A binder for this site on the DUF1488 domain-containing protein from Bradyrhizobium has to satisfy two kinds of chemistry at once. Methionine, isoleucine and valine offer greasy surface to bury, but they lie among arginines, serines and acidic residues, which give up their water willingly only for a suitable polar partner.

The target sequence is: MTLTSGRFISHEYDRMIVRFSMHDGAREVPCAISTSAMDYLERGPQVRPEQREAQFTRLRDRIEARAASKYRATEFEGTPPGIVLRGIDFRP

The starting nanobody sequence is: QLQLVESGGGLVQAGGSLRLSCTASGSTEIMGWFRQGPGKEREFVAYIYVGNGNTYYADSVKGRFTISRDNAKNTLYLQMNSLKSEDTAVYYCAAHLDDDSFEPVWGKGTRVTVSS

Predicted complex (target, then binder):
Amino acid sequence: MTLTSGRFISHEYDRMIVRFSMHDGAREVPCAISTSAMDYLERGPQVRPEQREAQFTRLRDRIEARAASKYRATEFEGTPPGIVLRGIDFRP
Amino acid sequence: QLQLVESGGGLVQAGGSLRLSCTASGSTEIMGWFRQGPGKEREFVAYIYVGNGNTYYADSVKGRFTISRDNAKNTLYLQMNSLKSEDTAVYYCAAHLDDDSFEPVWGKGTRVTVSS
């Protein structure tokens, strides 16, 4: 099972998440990361909401690596099942 | 269980002002205002981080709306000035209890109608 990069989908202001996609061959895997997790990864001041796509892009490699690890561990959430990343996913 | 109660909605003429209130029954980390106009999806208006006071606004309301919070009363405000007909909507208070919850707590909404 190998996830490959997908694309930024959206910043959902009400849920405080960024949605993105990844792929397992032909299968699209829906993914999300909390904005608080992204802020933890950058260890900086809070990012303006309109800057969340740029923030995701700066952190992409780390975000996608963690999503891939959860995918290999079959740690799926949601309907339809996908990968959800929170602050706890990046804490030691 | 956190509960949010909005008030202050009503009918106002274009160019006028209104102040919305939202009282929370418990602690929150992020509070905000969203609105849903006729036939439209709910959209972001503004939010405030309770801990540091940082505020953020949708472009459509910048310079006209001000979000603020009275920590002693556990109350969120939205001061709306220079109202336009396109501001007509049901306004919802929303809150996040912590940074790991994706589902906000929503109020029931308060209606704002801006007449021309």

All structures and binding effects described here are computed predictions, not measurements. Residues are numbered sequentially along each chain, without an antibody numbering scheme. Each candidate makes one or two changes to the reference, the best binder so far, which at first is the starting nanobody.

Consider P104E, in the binder's CDR3 loop. Relative to the reference, predicted affinity is sharply lowered. P104 rests against target D14, whereas the candidate cannot be placed on the target with confidence. Glutamate probably costs the loop its rigidity while bringing one negative charge close to another.

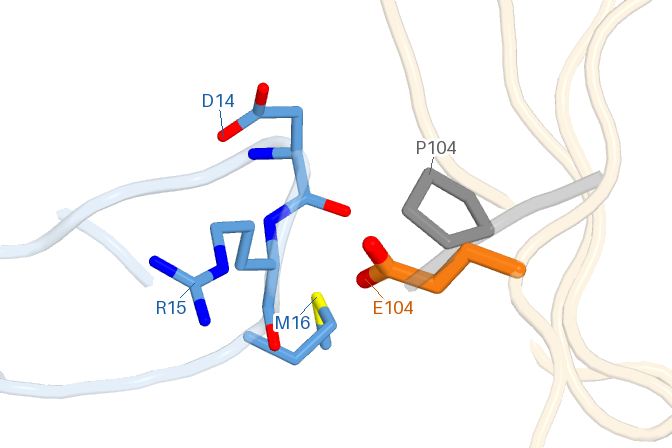
P104E overlaid on the reference pose, with the old side chain gray, the new one orange and target D14, R15 and M16 blue. In every panel, a dashed line is a polar contact in that particular model; only those that persist from model to model count as bonds in the text.

Taken on its own, F102D appears to strongly disfavor binding in the model. The binder's phenylalanine covers target I17, S34, V84 and R86, and with aspartate no reliable complex emerges. A short, charged side chain is likely a poor cover for this partly hydrophobic patch.

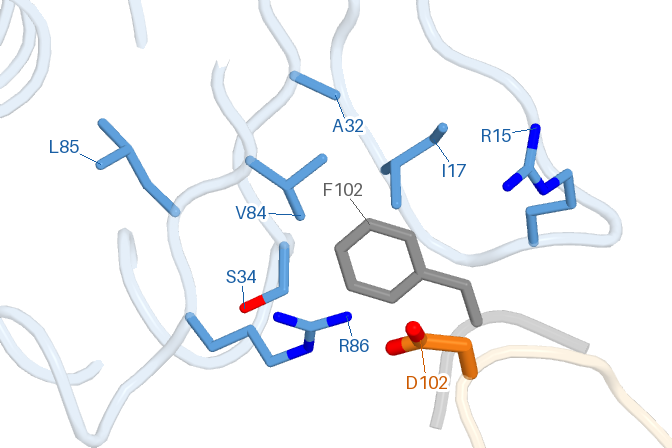
F102D overlaid on the reference pose, near target I17, S34, V84 and R86.

Assessed with Y47F and E103L together, the binder is predicted to fall far short of the reference. Its Y47 lies against target M16 and P49, and its E103 forms a salt bridge with target R15. The candidate, which has no dependable pose, lacks both a hydroxyl and a charge, and either loss could be responsible.

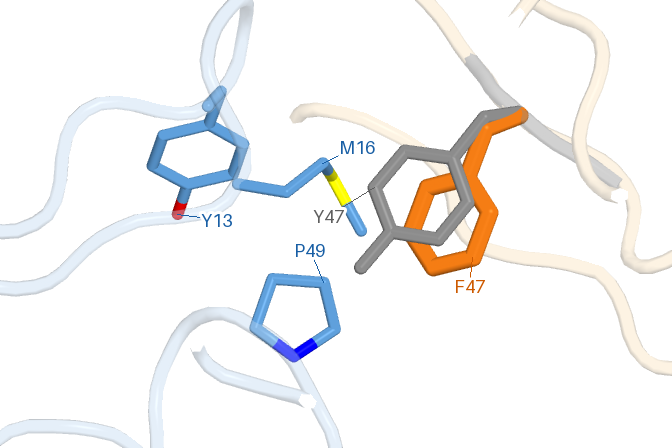
Y47F overlaid on the reference pose, near target Y13, M16 and P49.

Following Y47H, the target is expected to be bound far worse than by the reference. The binder's placement becomes uncertain. Histidine is smaller and more polar than tyrosine, so this framework position may no longer cover target M16 and P49.

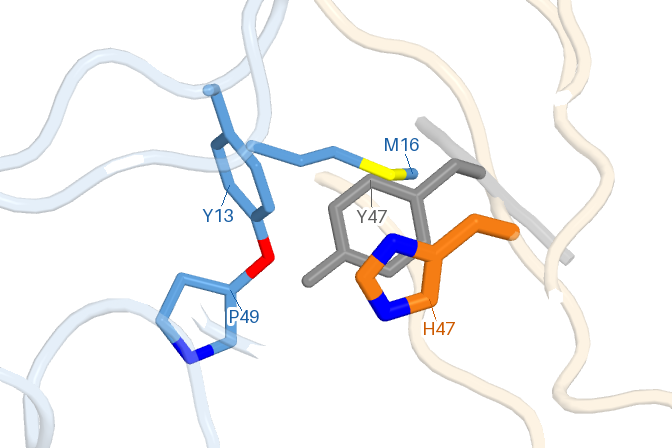
Y47H beside target Y13, M16 and P49.

With D99Q applied, modelled binding is greatly reduced. Binder D99 sits against target S36, and glutamine yields no trustworthy arrangement. The added length or the lost charge could matter, but this modest contact does not explain so large an effect.

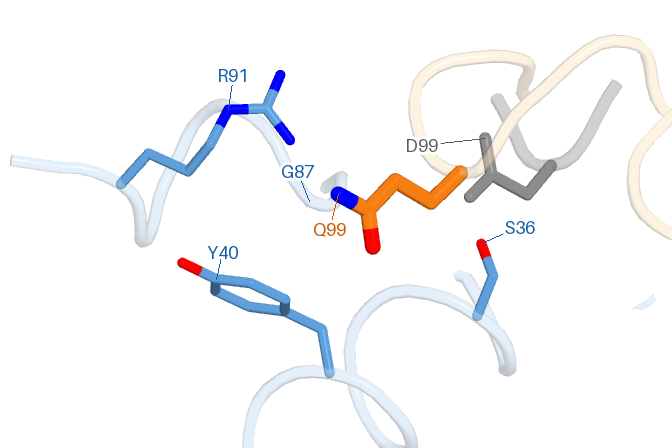
D99Q beside target S36, Y40, G87 and R91.

As far as predicted binding goes, combining Y47N with Y56F is highly detrimental. In the reference, both tyrosines touch target P49, with Y47 also meeting target M16 and Y56 target R48. No convincing complex remains. Losing the ring at binder position 47 is a plausible cause, although the two changes cannot be separated.

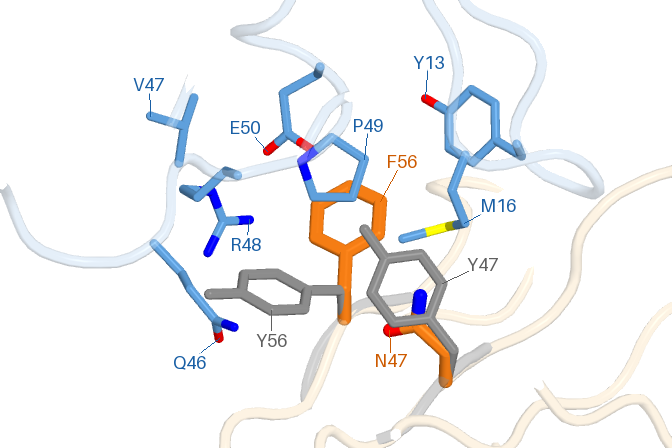
Y47N and Y56F overlaid on the reference pose, near target M16, R48 and P49.

Consider H96K together with D99A. Computed affinity drops far below that of the reference. Binder H96 hydrogen-bonds to the backbone of target D14 and leans on R15 and M16, while binder D99 meets target S36. The candidate's pose is unresolved. A flexible lysine may fit poorly beside an arginine, but the alanine could also be at fault.

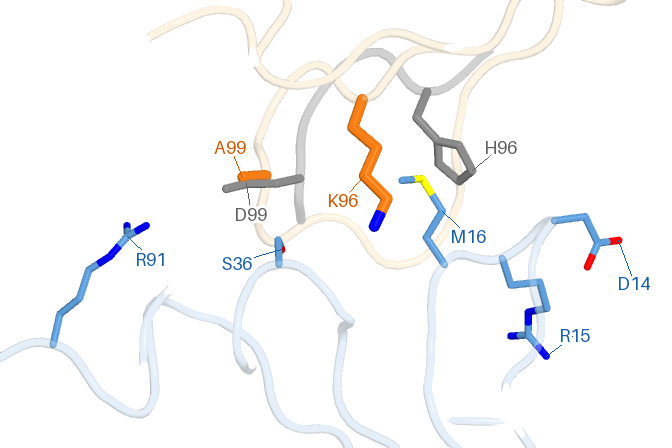
H96K and D99A beside target D14, R15, M16 and S36.

Taken on its own, F102M appears to favor binding in the prediction. Methionine keeps the contacts with target I17, S34 and V84, gives up R86, and makes a backbone hydrogen bond to R15. Nearby, binder D100 trades its backbone bond to target R86 for hydrogen bonds to S34 and the G87 backbone. A pliable hydrophobic side chain may let the loop settle more closely. This candidate becomes the reference.

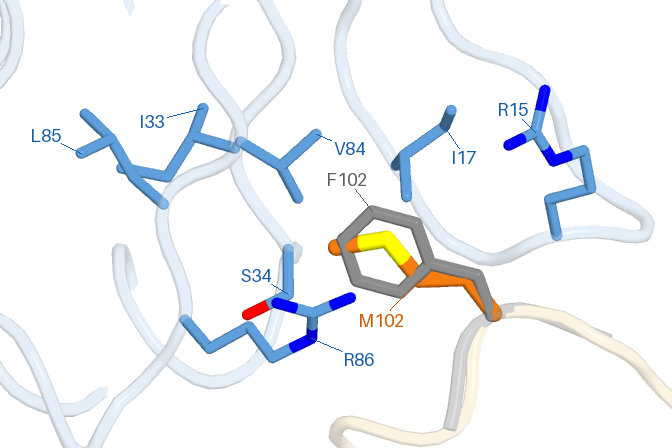
F102M among target R15, I17, S34, V84 and R86.

Assessed with I30K, the binder underperforms the reference by a wide computed margin. I30, in CDR1, contacts target M16, and the lysine variant finds no clear docking position. A charged group probably suits that nonpolar neighbor poorly.

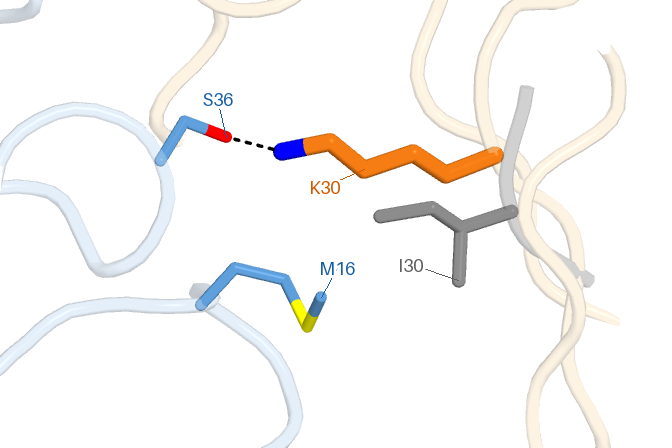
I30K beside target M16 and S36.

Following N52S and L97I, the target is predicted to be bound better than by the reference. Binder N52, in CDR2, only grazes target Q46, and serine makes no lasting contact. Neither does leucine or isoleucine at binder position 97. The contacts do not explain the gain, and neither change can be credited alone. Both are carried forward with M102.

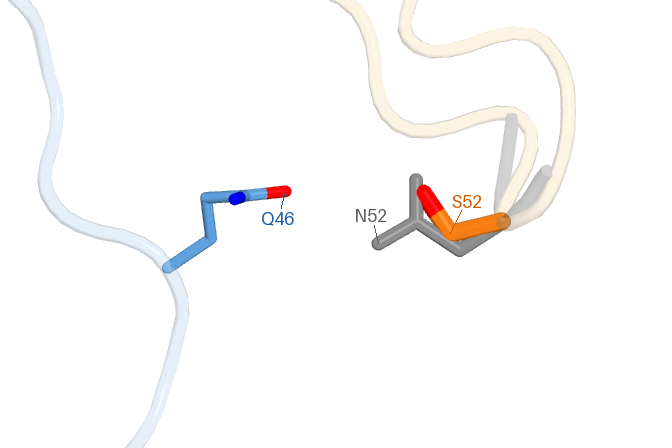
N52S beside target Q46.

With D100N applied, binding is expected to be reduced. The binder's aspartate hydrogen-bonds to target S34, S36 and the G87 backbone and lies against R86, whereas asparagine makes only a backbone bond to R86. Binder D99 takes over the bonds to S34 and G87 but loses its backbone bond to S36, and binder M102 loses its bond to target R15. The original network seems to need a carboxylate, with its two acceptor oxygens, at position 100.

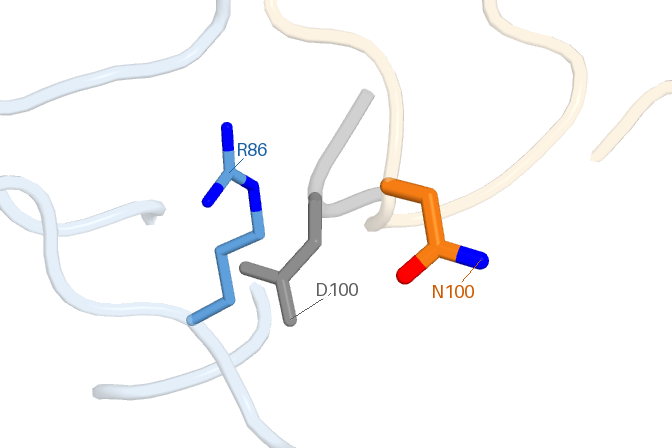
D100N near target R86, with the reference binder overlaid on the new pose.

As far as modelled binding goes, P104S is severely detrimental. Proline now touches both D14 and R15 of the target, and serine leaves the complex ill-defined. Since a neutral replacement fails as glutamate does, charge repulsion cannot be the whole explanation. The ring's shape or its restraint on the backbone probably matters.

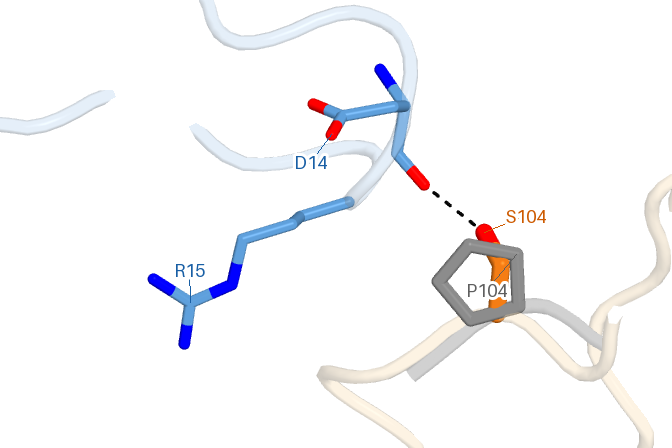
P104S beside target D14 and R15.

Consider D100I. Relative to the reference, predicted affinity is much lower, and no credible pose results. An isoleucine side chain cannot accept the hydrogen bonds from target S34, S36 and G87, which likely leaves those donors without a partner.

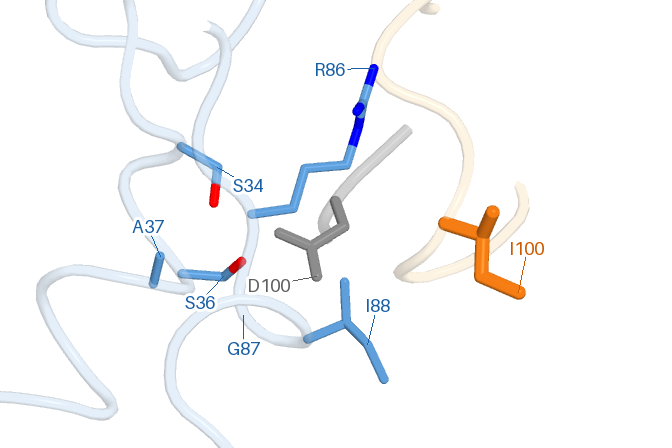
D100I overlaid on the reference pose, near target S34, S36, R86 and G87.

Taken on its own, Y49T appears to weigh heavily against computed binding. Binder Y49 only brushes target M16, Q46 and R52, yet with threonine the model cannot settle on a complex. Such light contacts do not account for the loss, though the ring might support neighboring binder residues.

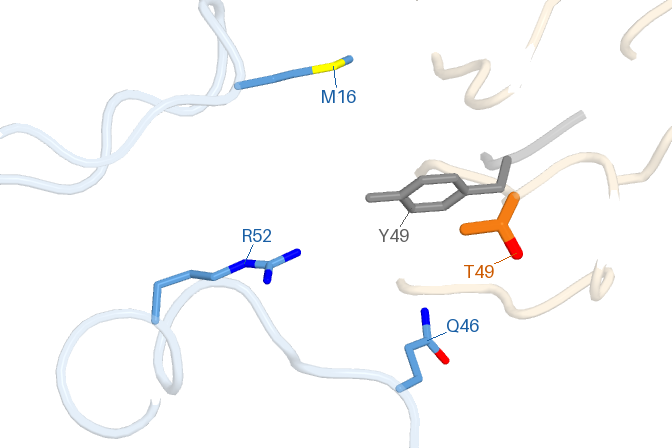
Y49T beside target M16, Q46 and R52.

Assessed with M102F, the binder is predicted to underperform the reference. Restoring phenylalanine keeps target I17, S34 and V84 covered and regains R86, but forfeits the backbone hydrogen bond to R15. The preference for methionine thus holds with S52 and I97 in the binder.

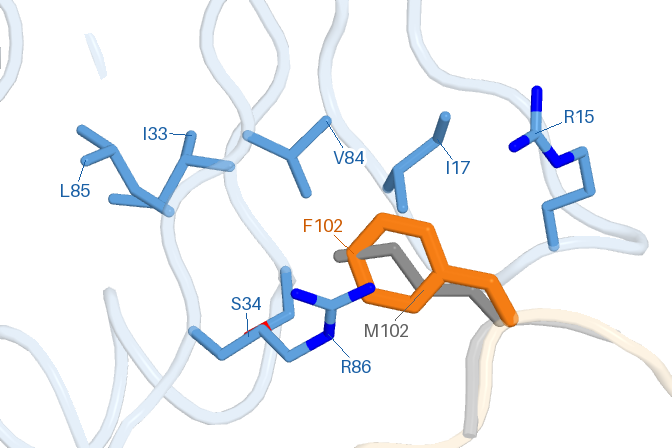
M102F among target R15, I17, S34, V84 and R86.

Following D100Y, the target is expected to be held far more weakly than by the reference. No reliable placement is found. Tyrosine has a hydroxyl, but its bulky, neutral ring probably cannot reproduce aspartate's compact bonding to target S34, S36 and G87.

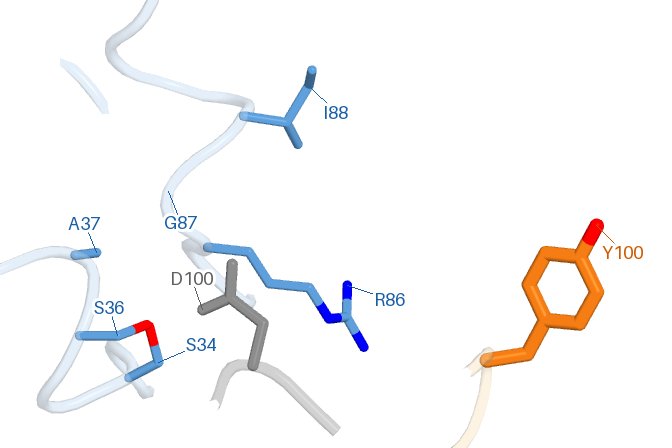
D100Y overlaid on the reference pose, near target S34, S36, R86 and G87.

With S101D applied, predicted binding is enhanced. The binder's serine has no persistent target contact, and aspartate just reaches target R15. Attraction to that arginine could help, although no salt bridge is seen. The change is kept.

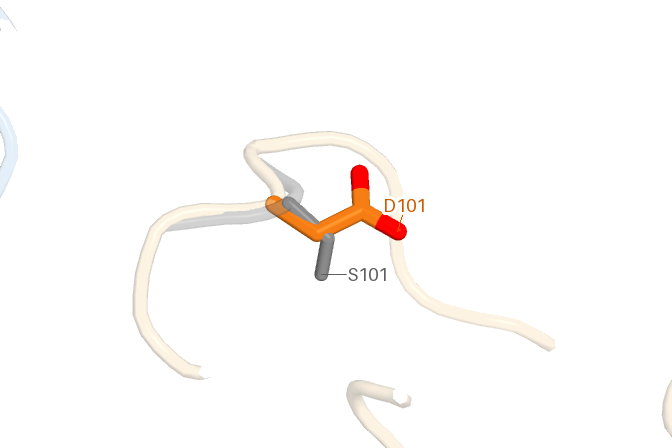
S101D, with no target residue close enough to be drawn.

The best design overall carries N52S, L97I, S101D and F102M. It is predicted to bind far better than the starting nanobody, with moderate confidence in the modelled interface.

Its sequence is: QLQLVESGGGLVQAGGSLRLSCTASGSTEIMGWFRQGPGKEREFVAYIYVGSGNTYYADSVKGRFTISRDNAKNTLYLQMNSLKSEDTAVYYCAAHIDDDDMEPVWGKGTRVTVSS

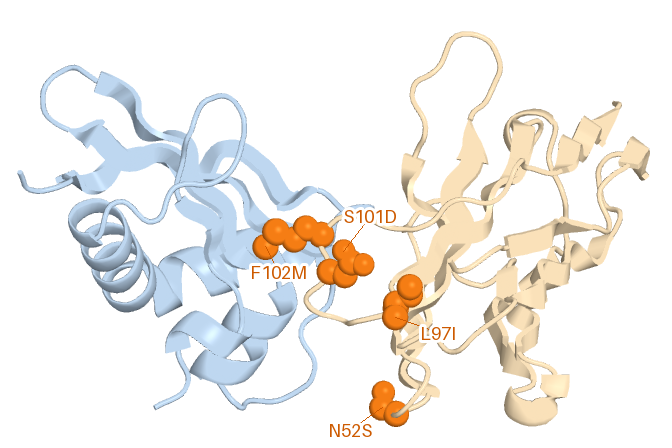
The whole final complex, with the target pale blue, the binder pale orange and the side chains that differ from the start as orange spheres.

For this target, the predictions favor a CDR3 that pairs hydrophobic cover with well-placed polar groups. Binder position 102 does best with methionine over target I17 and V84, and position 100 with aspartate facing target S34, S36 and the G87 backbone. Proline is preferred at 104, against target D14 and R15, and aspartate at both 99 and 101. The binder's H96 bonds to the target backbone and its E103 pairs with target R15, although neither is tested alone.

Outside that loop, the predictions favor keeping the binder's nonpolar I30 and aromatic Y47 on target M16, along with binder Y49 despite its light contact. Binder F34, F44 and W106 cover target Y13 and D14, binder Y56 meets target Q46, R48 and P49, and binder K62 pairs with target E50, but no candidate isolates their roles. The binder's S52 and I97 are supported only as a pair. The changes to avoid are those that put charge on hydrophobic contacts, shrink the tyrosines at 47 or 49, replace the proline at 104, or remove the carboxylates at 99 and 100.